# Reshaping a nanobody against a RelE/ParE family toxin

The target, a type II toxin-antitoxin system RelE/ParE family toxin from Chitinophagaceae (possibly one domain of it): MFQDSPQNARKVRDDIIALTRKLPSNPGKYAPDKYKENNDGSYRAFEKHKYRIVYRILENEIRILRVRHTKMEPLPY

The starting nanobody: QVQLQESGGGLVQAGGSLRLSCAASGSVSSLSRRTWYRQAPGKQREWVATMFSIGVLLYASSVEGRFTLSRDNAKNTVYLQMNSLKPEDTAVYYCNLKQDGVEYWGQGTQVTVSS

Predicted structure:
């Protein structure tokens, strides 16, 4: 009767990783993070599988800043 | 150590075009980032567009497709070509330069779009 919870958790992780791997080819795909104060457009966020992923576009890299469950209340930063 | 001067603002009818310039002088890094913001009367300052040193361009959704960033490296100048202007584009436009964690601001240039 038990569902394959470890396989589902792995799929969620793998789907998020796949999305982040695509970011360098289109860094501005997702909207600016509304919780970032004085955002110059480099702080971006998207949601997948009830997780919110925040990343930052830098000159030579894309940096994943945060992966948090959407039930957690976001704070301004 | 870095000074910014915006120019190119003015009064234009809706549907018109303007090109803003942001000239930088002083110790400008090759890794510096140039950003345009705008502030309309009674509103908070909003992000418009960002140019990374390596040529990545980012635009706010409200201006994408109408505004275009470009640069002249010999003059340390970034341009904002503004086409299909609307009355809601009316604001003071500010240039910002960021390098090594330090931000520099220009004094702003007024853009007024009449209906």
């Amino acid at each position: 009767m038990f569902q394959d919870s470890p396989q589902n958790a792995r799929k969620v992780r793998d789907d998020i990783i796949a999305l982040t791997r695509k970011l360098p080819s289109n860094p501005g795909k997702y909207a600016p993070d509304k919780y970032k104060e004085n955002n110059d457009g480099s702080y971006r966020a998207f949601e997948k599988h009830k997780y919110r992923i925040v990343y930052r576009i830098l000159e030579n890299e894309i940096r994943i800043l945060r992966v948090r469950h959407t039930k957690m209340e976001p704070l301004p930063y | 150590q870095v000074q910014l001067q915006e120019s190119g603002g003015g009064l234009v009818q809706a549907g018109g075009s303007l090109r803003l310039s942001c000239a930088a002088s002083g110790s400008v890094s090759s890794l510096s980032r140039r950003t345009w913001y705008r502030q309309a009367p009674g509103k908070q300052r909003e992000w418009v567009a960002t140019m990374f040193s390596i040529g990545v361009l980012l635009y706010a959704s409200s201006v994408e497709g109408r505004f275009t960033l470009s640069r002249d490296n010999a003059k340390n100048t970034v341009y904002l070509q503004m086409n299909s202007l609307k009355p809601e584009d009316t604001a003071v436009y500010y240039c910002n330069l960021k390098q090594d964690g330090v931000e520099y601001w220009g004094q702003g240039t007024q853009v007024t779009v009449s209906s």

The site combines the target's loop residues Pro27, Gly28, Pro32, Asn38 to Ser42, Leu58 and Glu59 with its strand residues Arg44, Arg56 and Ile57. In the starting model, binder Arg33, Thr35, Tyr37, Trp47 and Thr50 gather around target Asp40, while the binder's CDR2 loop lies against target Ile57. Numbering runs sequentially along each chain and follows no antibody scheme.

Every structure and outcome here is a computer prediction, with nothing measured. Each round makes swaps in the best design so far, called the current lead, and is judged against it.

## Round 1: R33A, I54T and K98T

Problem: What happens when one side chain shrinks in each of the three CDR loops, removing two positive charges?

Solution: The set is predicted to be damaging. Binder Arg33 forms salt bridges with target Asp40 and Glu59, which alanine cannot make. That loss may outweigh any relief from removing two like charges near target Arg56. Binder Ile54 only grazes Glu59, but the variant has no reliable pose, and no single swap can be blamed.

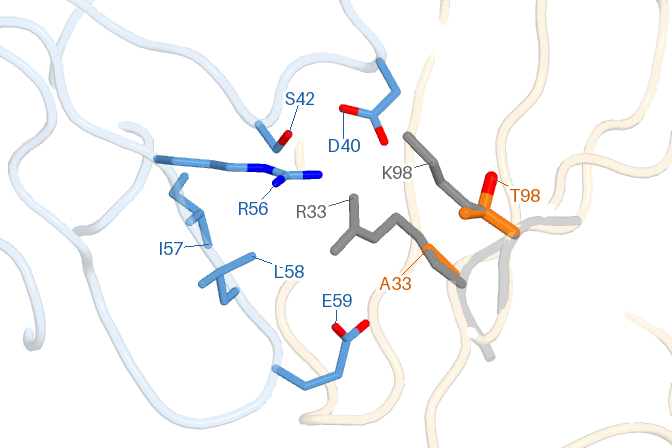
R33A and K98T are overlaid on the earlier pose near target Asp40, Arg56 and Glu59, with old side chains gray, new ones orange and target residues blue. These views use one predicted model apiece and draw its polar contacts as dashes; the text counts only contacts that most of the models share.

## Round 2: F52W and K98R

Problem: How does a larger ring in CDR2 fare alongside a different basic residue in CDR3?

Solution: The prediction is that this pair is severely damaging. Binder Phe52 rests against target Ile57, Leu58 and Glu59, while binder Lys98 sits near target Arg56. Arginine keeps that like charge, and tryptophan reshapes a packing surface. The variant cannot be placed with confidence, so the cause stays open.

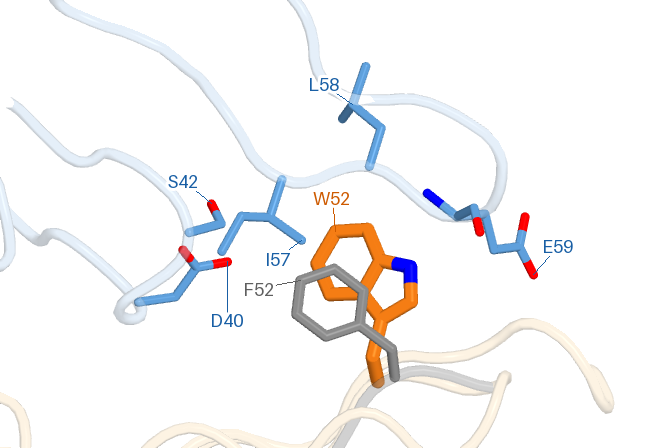
F52W is shown with target Ser42, Ile57, Leu58 and Glu59.

## Round 3: R33S, T50H and L58Y

Problem: What follows from a small serine in CDR1 and two new rings in CDR2?

Solution: Together they are predicted to be highly damaging. Serine cannot replace the salt bridges of binder Arg33. The other swaps alter binder Thr50, which hydrogen-bonds to the backbone of target Asp40, and binder Leu58, which leans on target Ile57. No dependable pose emerges, plausibly because several anchors change at once.

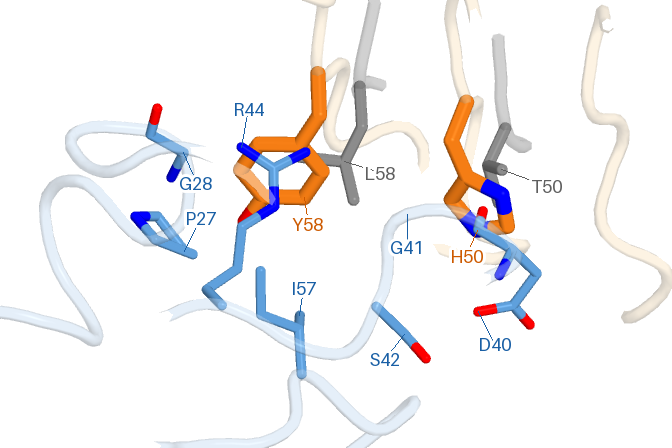
L58Y and T50H appear among target Gly28, Asp40, Arg44 and Ile57.

## Round 4: L31P and L58I

Problem: How does the binder respond when a CDR1 leucine becomes proline and a CDR2 leucine becomes isoleucine?

Solution: A strongly damaging effect is predicted. Binder Leu31 merely brushes target Glu59, and binder Leu58 meets target Ile57. Proline restricts the backbone and isoleucine branches closer to it, so either might disturb its loop. With the variant's placement uncertain, contacts cannot settle this.

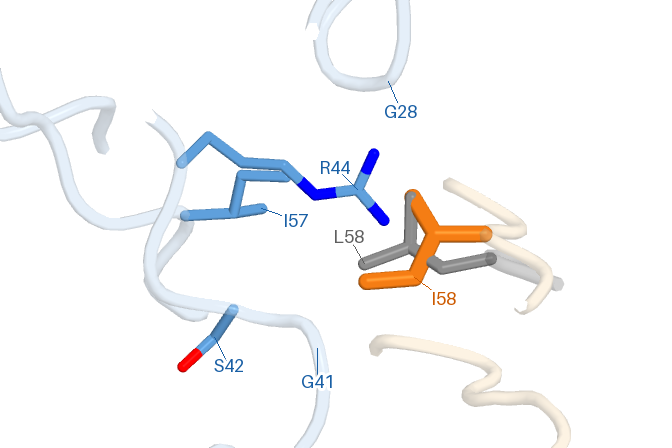
L58I is drawn beside target Gly28, Ser42, Arg44 and Ile57.

## Round 5: F52W

Problem: What does tryptophan at binder position 52 do as the only swap?

Solution: Alone, it is predicted to be severely damaging, so the loss in round 2 does not require K98R. The fit of phenylalanine against target Ile57, Leu58 and Glu59 gives way to no trustworthy pose. The loop, with its present sequence, may accommodate the larger ring poorly.

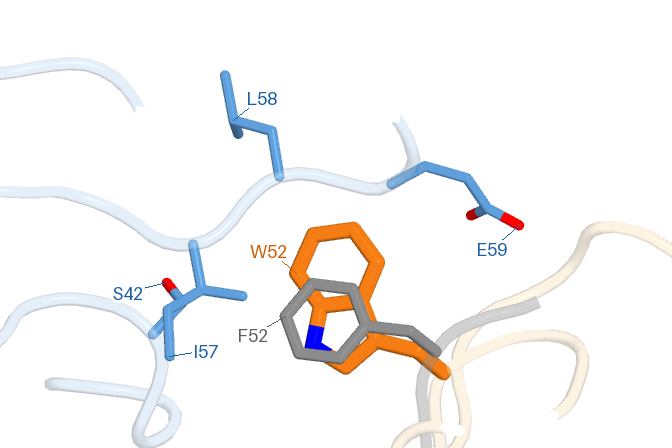
F52W is seen near target Ser42, Ile57, Leu58 and Glu59.

## Round 6: F52E, I54A and L58Y

Problem: What if three hydrophobic CDR2 residues become glutamate, alanine and tyrosine?

Solution: This trio is predicted to be very damaging. Binder Phe52 and Leu58 both cover target Ile57, whereas binder Ile54 hardly reaches the target. Glutamate would put a charge beside that hydrophobic patch and near the target's acidic Glu59. This mismatch is only an inference, since three residues change and the pose is unresolved.

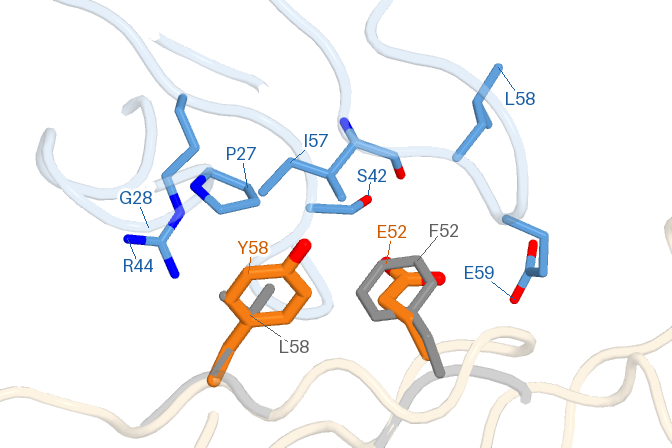
L58Y and F52E are laid onto the earlier pose near target Pro27, Ile57 and Glu59.

## Round 7: V56L

Problem: Does one extra carbon at CDR2 position 56 matter?

Solution: The swap is predicted to be advantageous. Binder Val56 scarcely reaches target Pro27, but the longer leucine settles against its ring. Burying these two nonpolar surfaces probably explains the gain. V56L is carried forward into the current lead.

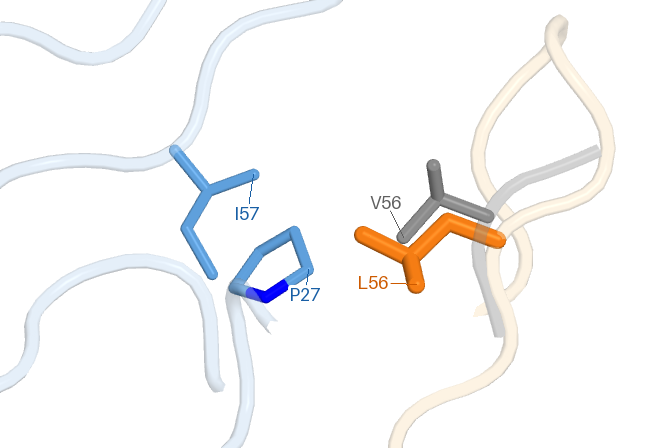
V56L is shown with target Pro27 and Ile57.

## Round 8: F52W

Problem: How does tryptophan at position 52 fare with binder Leu56 in place?

Solution: Again it is predicted to be severely damaging. In the current lead, binder Phe52 lies against target Ser42 and Ile57, while the tryptophan variant finds no reliable placement. Leu56 is apparently not enough to make this loop accept it.

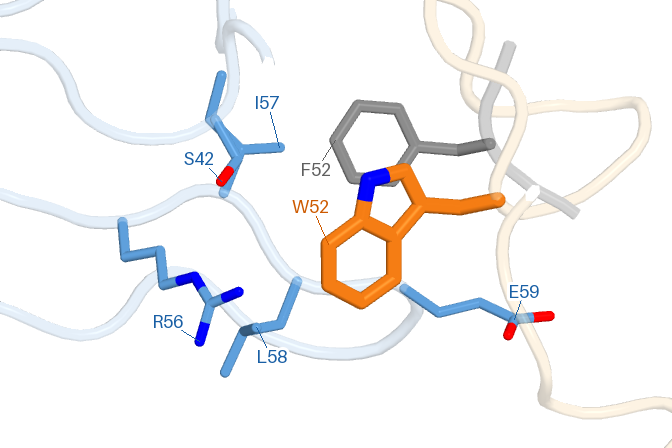
F52W appears beside target Ser42, Arg56, Ile57 and Glu59.

## Round 9: S32A and F52I

Problem: What comes of removing a CDR1 hydroxyl and trading the ring at position 52 for a branched chain?

Solution: An advantageous effect is predicted, and both swaps join the current lead. Binder Ile52 contacts target Ile57 and Glu59, where phenylalanine meets Ser42 and Ile57. Binder position 32 has no lasting contact either way.

Nearby, binder Arg33 exchanges its salt bridge with target Glu59 for a hydrogen bond to target Ser42. Binder Ser53 now rests on Glu59, and binder Leu56 moves from target Pro27 to Ile57. The gain may reflect this wider resettling, and neither swap can be credited alone.

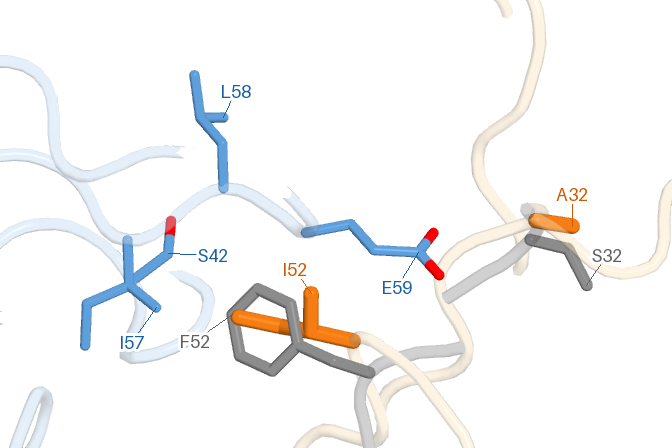
F52I and S32A are drawn with target Ser42, Ile57, Leu58 and Glu59.

## Round 10: S53Y

Problem: What is the effect of enlarging a CDR2 serine to tyrosine?

Solution: The change is predicted to be damaging. Both side chains lie against target Glu59, so the contacts do not explain the loss. A bulky ring may simply suit this spot less well than a small polar group.

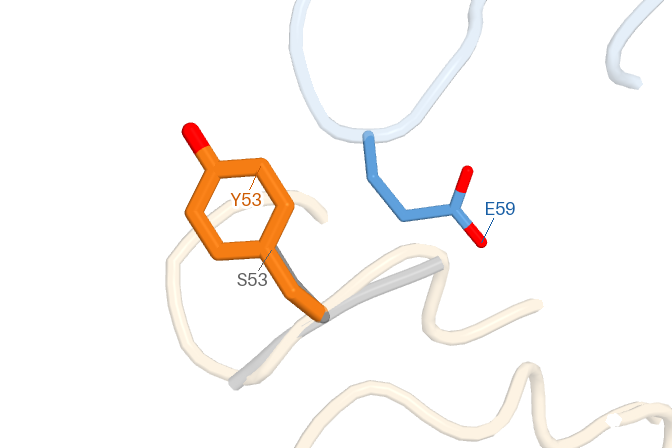
S53Y is shown next to target Glu59.

## Round 11: K98R

Problem: What does arginine at CDR3 position 98 do by itself?

Solution: It is predicted to be tolerated, leaving the design essentially unchanged. Lysine and arginine each hold a positive charge near target Arg56, so any repulsion presumably persists. The current lead keeps Lys98.

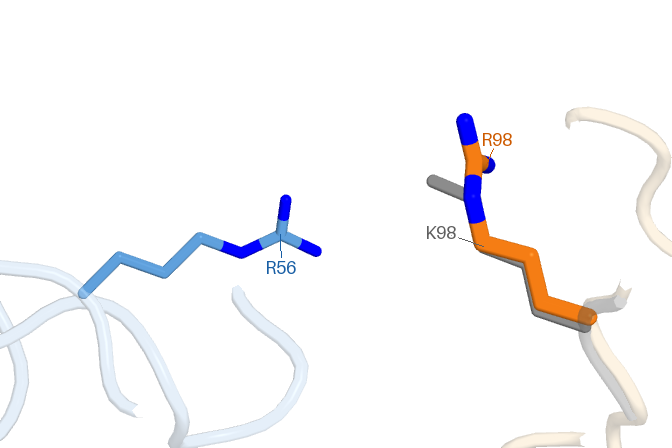
K98R is shown near target Arg56.

## Round 12: I52W, I54N and L57K

Problem: How does CDR2 fare with tryptophan, asparagine and lysine replacing three aliphatic residues?

Solution: The combination is predicted to be advantageous, and all three swaps enter the current lead. Binder Trp52 keeps isoleucine's contacts with target Ile57 and Glu59, adds Gly41 and Ser42, and hydrogen-bonds to the Ile57 backbone. Binder Asn54 bonds to the backbone of target Glu59, where isoleucine has no steady contact. Binder position 57 remains without a regular partner.

Binder Arg33 regains its bridge to target Glu59 and releases Ser42, while binder Ser53 loosens from Glu59. Binder Leu56 returns from target Ile57 to Pro27, and binder Leu58 meets target Gly28. Given tryptophan's earlier results, its value seems to depend on its surroundings. Asn54 may help seat the loop, but Lys57 or the inherited Ala32 could also matter.

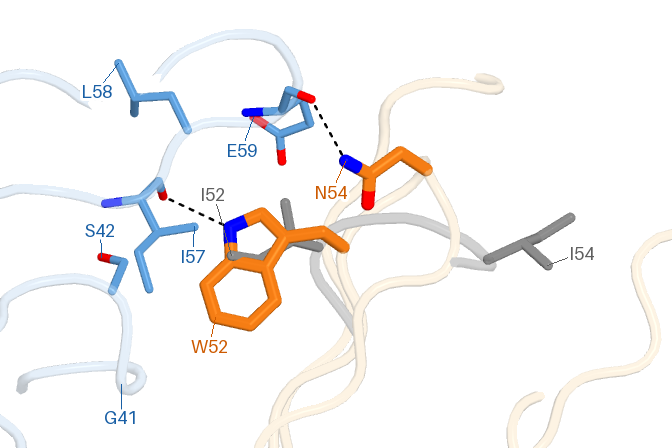
I52W and I54N appear with target Gly41, Ser42, Ile57 and Glu59.

## Round 13: T50I, L56F and L58A

Problem: What if CDR2 loses a hydroxyl while one leucine grows and another shrinks?

Solution: The result is predicted to be heavily damaging. Isoleucine lacks the hydroxyl that lets binder Thr50 bond to the backbone of target Asp40. The two leucines fit against target Pro27 and Gly28, where phenylalanine might crowd and alanine fall short. Without a credible pose, these remain possibilities.

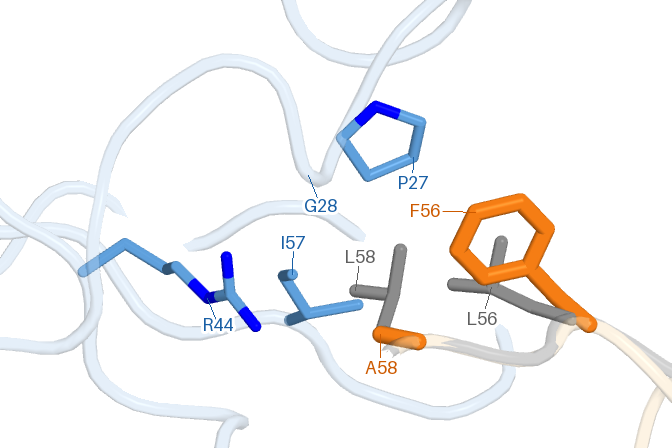
L56F and L58A are superimposed on the earlier pose near target Pro27, Gly28 and Ile57.

## Round 14: R33L, S53T and L58K

Problem: What happens when CDR1 loses a positive charge and CDR2 gains one, along with a threonine?

Solution: These swaps are predicted to be strongly damaging. Leucine at binder position 33 cannot pair with target Asp40 or Glu59, and lysine puts a charge where binder Leu58 covers target Gly28. Binder Ser53 only skims Glu59. The lost salt bridges are a plausible cause, though the variant's pose is uncertain and no swap is isolated.

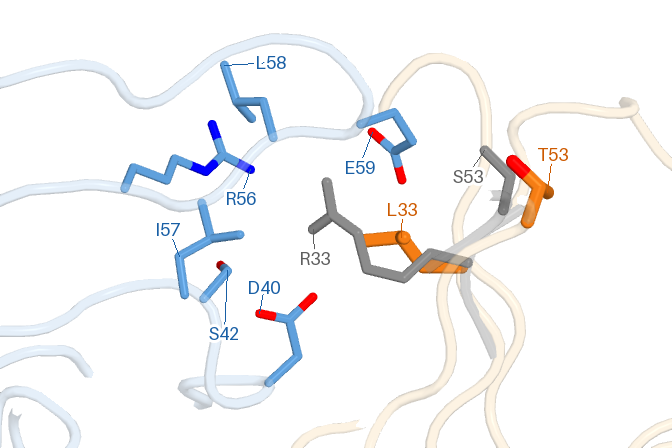
R33L and S53T are laid onto the earlier pose beside target Asp40, Arg56 and Glu59.

## Round 15: W52F

Problem: How does the original phenylalanine perform at position 52 in the present loop?

Solution: Going back is predicted to be damaging. Phenylalanine still meets target Ser42, Ile57 and Glu59 and adds target Leu58, but lacks the Gly41 contact and the bond to the Ile57 backbone. Binder Tyr37 also loses target Asp40, and binder Leu58 loses target Gly28. New hydrogen bonds and packing between binder Ser53 and target Glu59 apparently do not compensate. This single swap shows that the preference between the two rings has reversed since round 8.

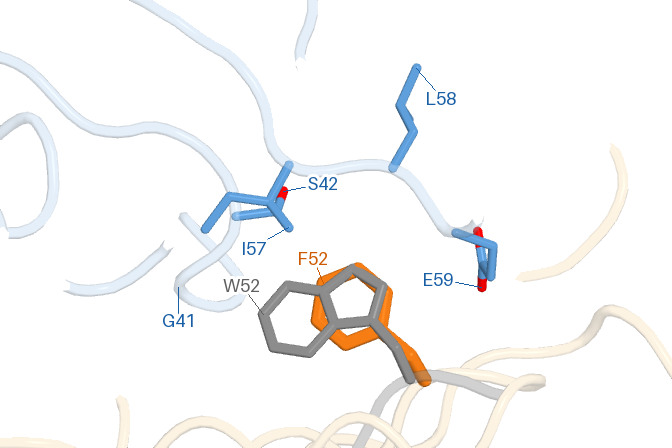
W52F is drawn among target Gly41, Ser42, Ile57, Leu58 and Glu59.

## Round 16: R33I, W52K and L58T

Problem: What results from a hydrophobic residue at CDR1 position 33 and two polar ones in CDR2?

Solution: A severely damaging outcome is predicted. The swaps remove the arginine bridging target Asp40 and Glu59, the ring covering target Gly41, Ser42 and Ile57, and the leucine on target Gly28. No convincing pose remains, and the cost cannot be divided among the three.

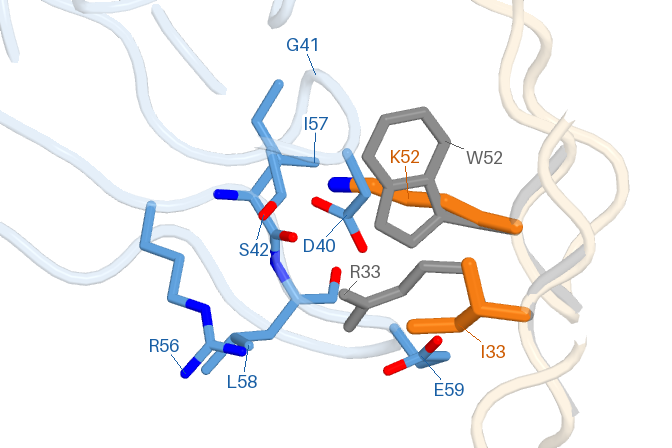
W52K and R33I are overlaid on the earlier pose near target Asp40, Gly41, Ile57 and Glu59.

## The final design: S32A, F52W, I54N, V56L and L57K

The best design comes from round 12: QVQLQESGGGLVQAGGSLRLSCAASGSVSSLARRTWYRQAPGKQREWVATMWSNGLKLYASSVEGRFTLSRDNAKNTVYLQMNSLKPEDTAVYYCNLKQDGVEYWGQGTQVTVSS

Together its five swaps are predicted to be highly advantageous over the start, and its interface is modelled with confidence.

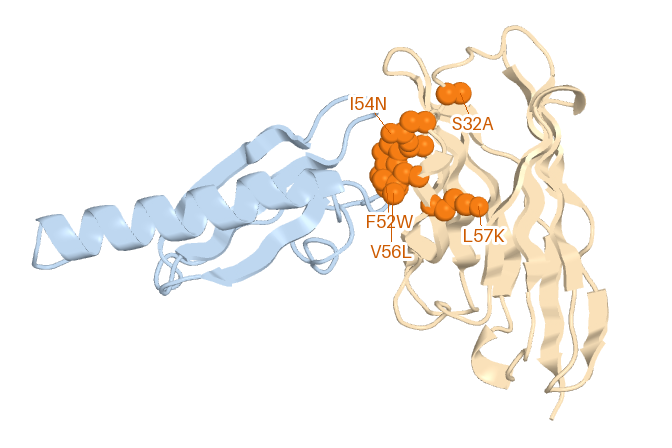
The whole final complex shows the target in pale blue and the binder in pale orange, with side chains that differ from the start as orange spheres.

## What this target wants from a binder

The predictions favor keeping the cluster around target Asp40. Binder Arg33 supplies a positive charge for both Asp40 and Glu59, Thr35, Tyr37 and Trp47 provide packing, and Trp47 and Thr50 bond to the Asp40 backbone. Binder Arg45 adds a hydrogen bond to target Asn38.

In CDR2, they favor leucines at 56 and 58 against target Pro27 and Gly28, a small serine at 53, and Trp52 with a polar Asn54 bonding to the target backbone. Tryptophan is favored only in the binder that also carries Ala32, Asn54 and Lys57, so these are best kept together.

The predictions argue against tyrosine at binder position 53 and offer no reason to replace Lys98 with arginine. Every set that replaces binder Arg33, Thr50 or Leu58, or puts a charge at 52, is predicted to be damaging, although none of those swaps is tested alone.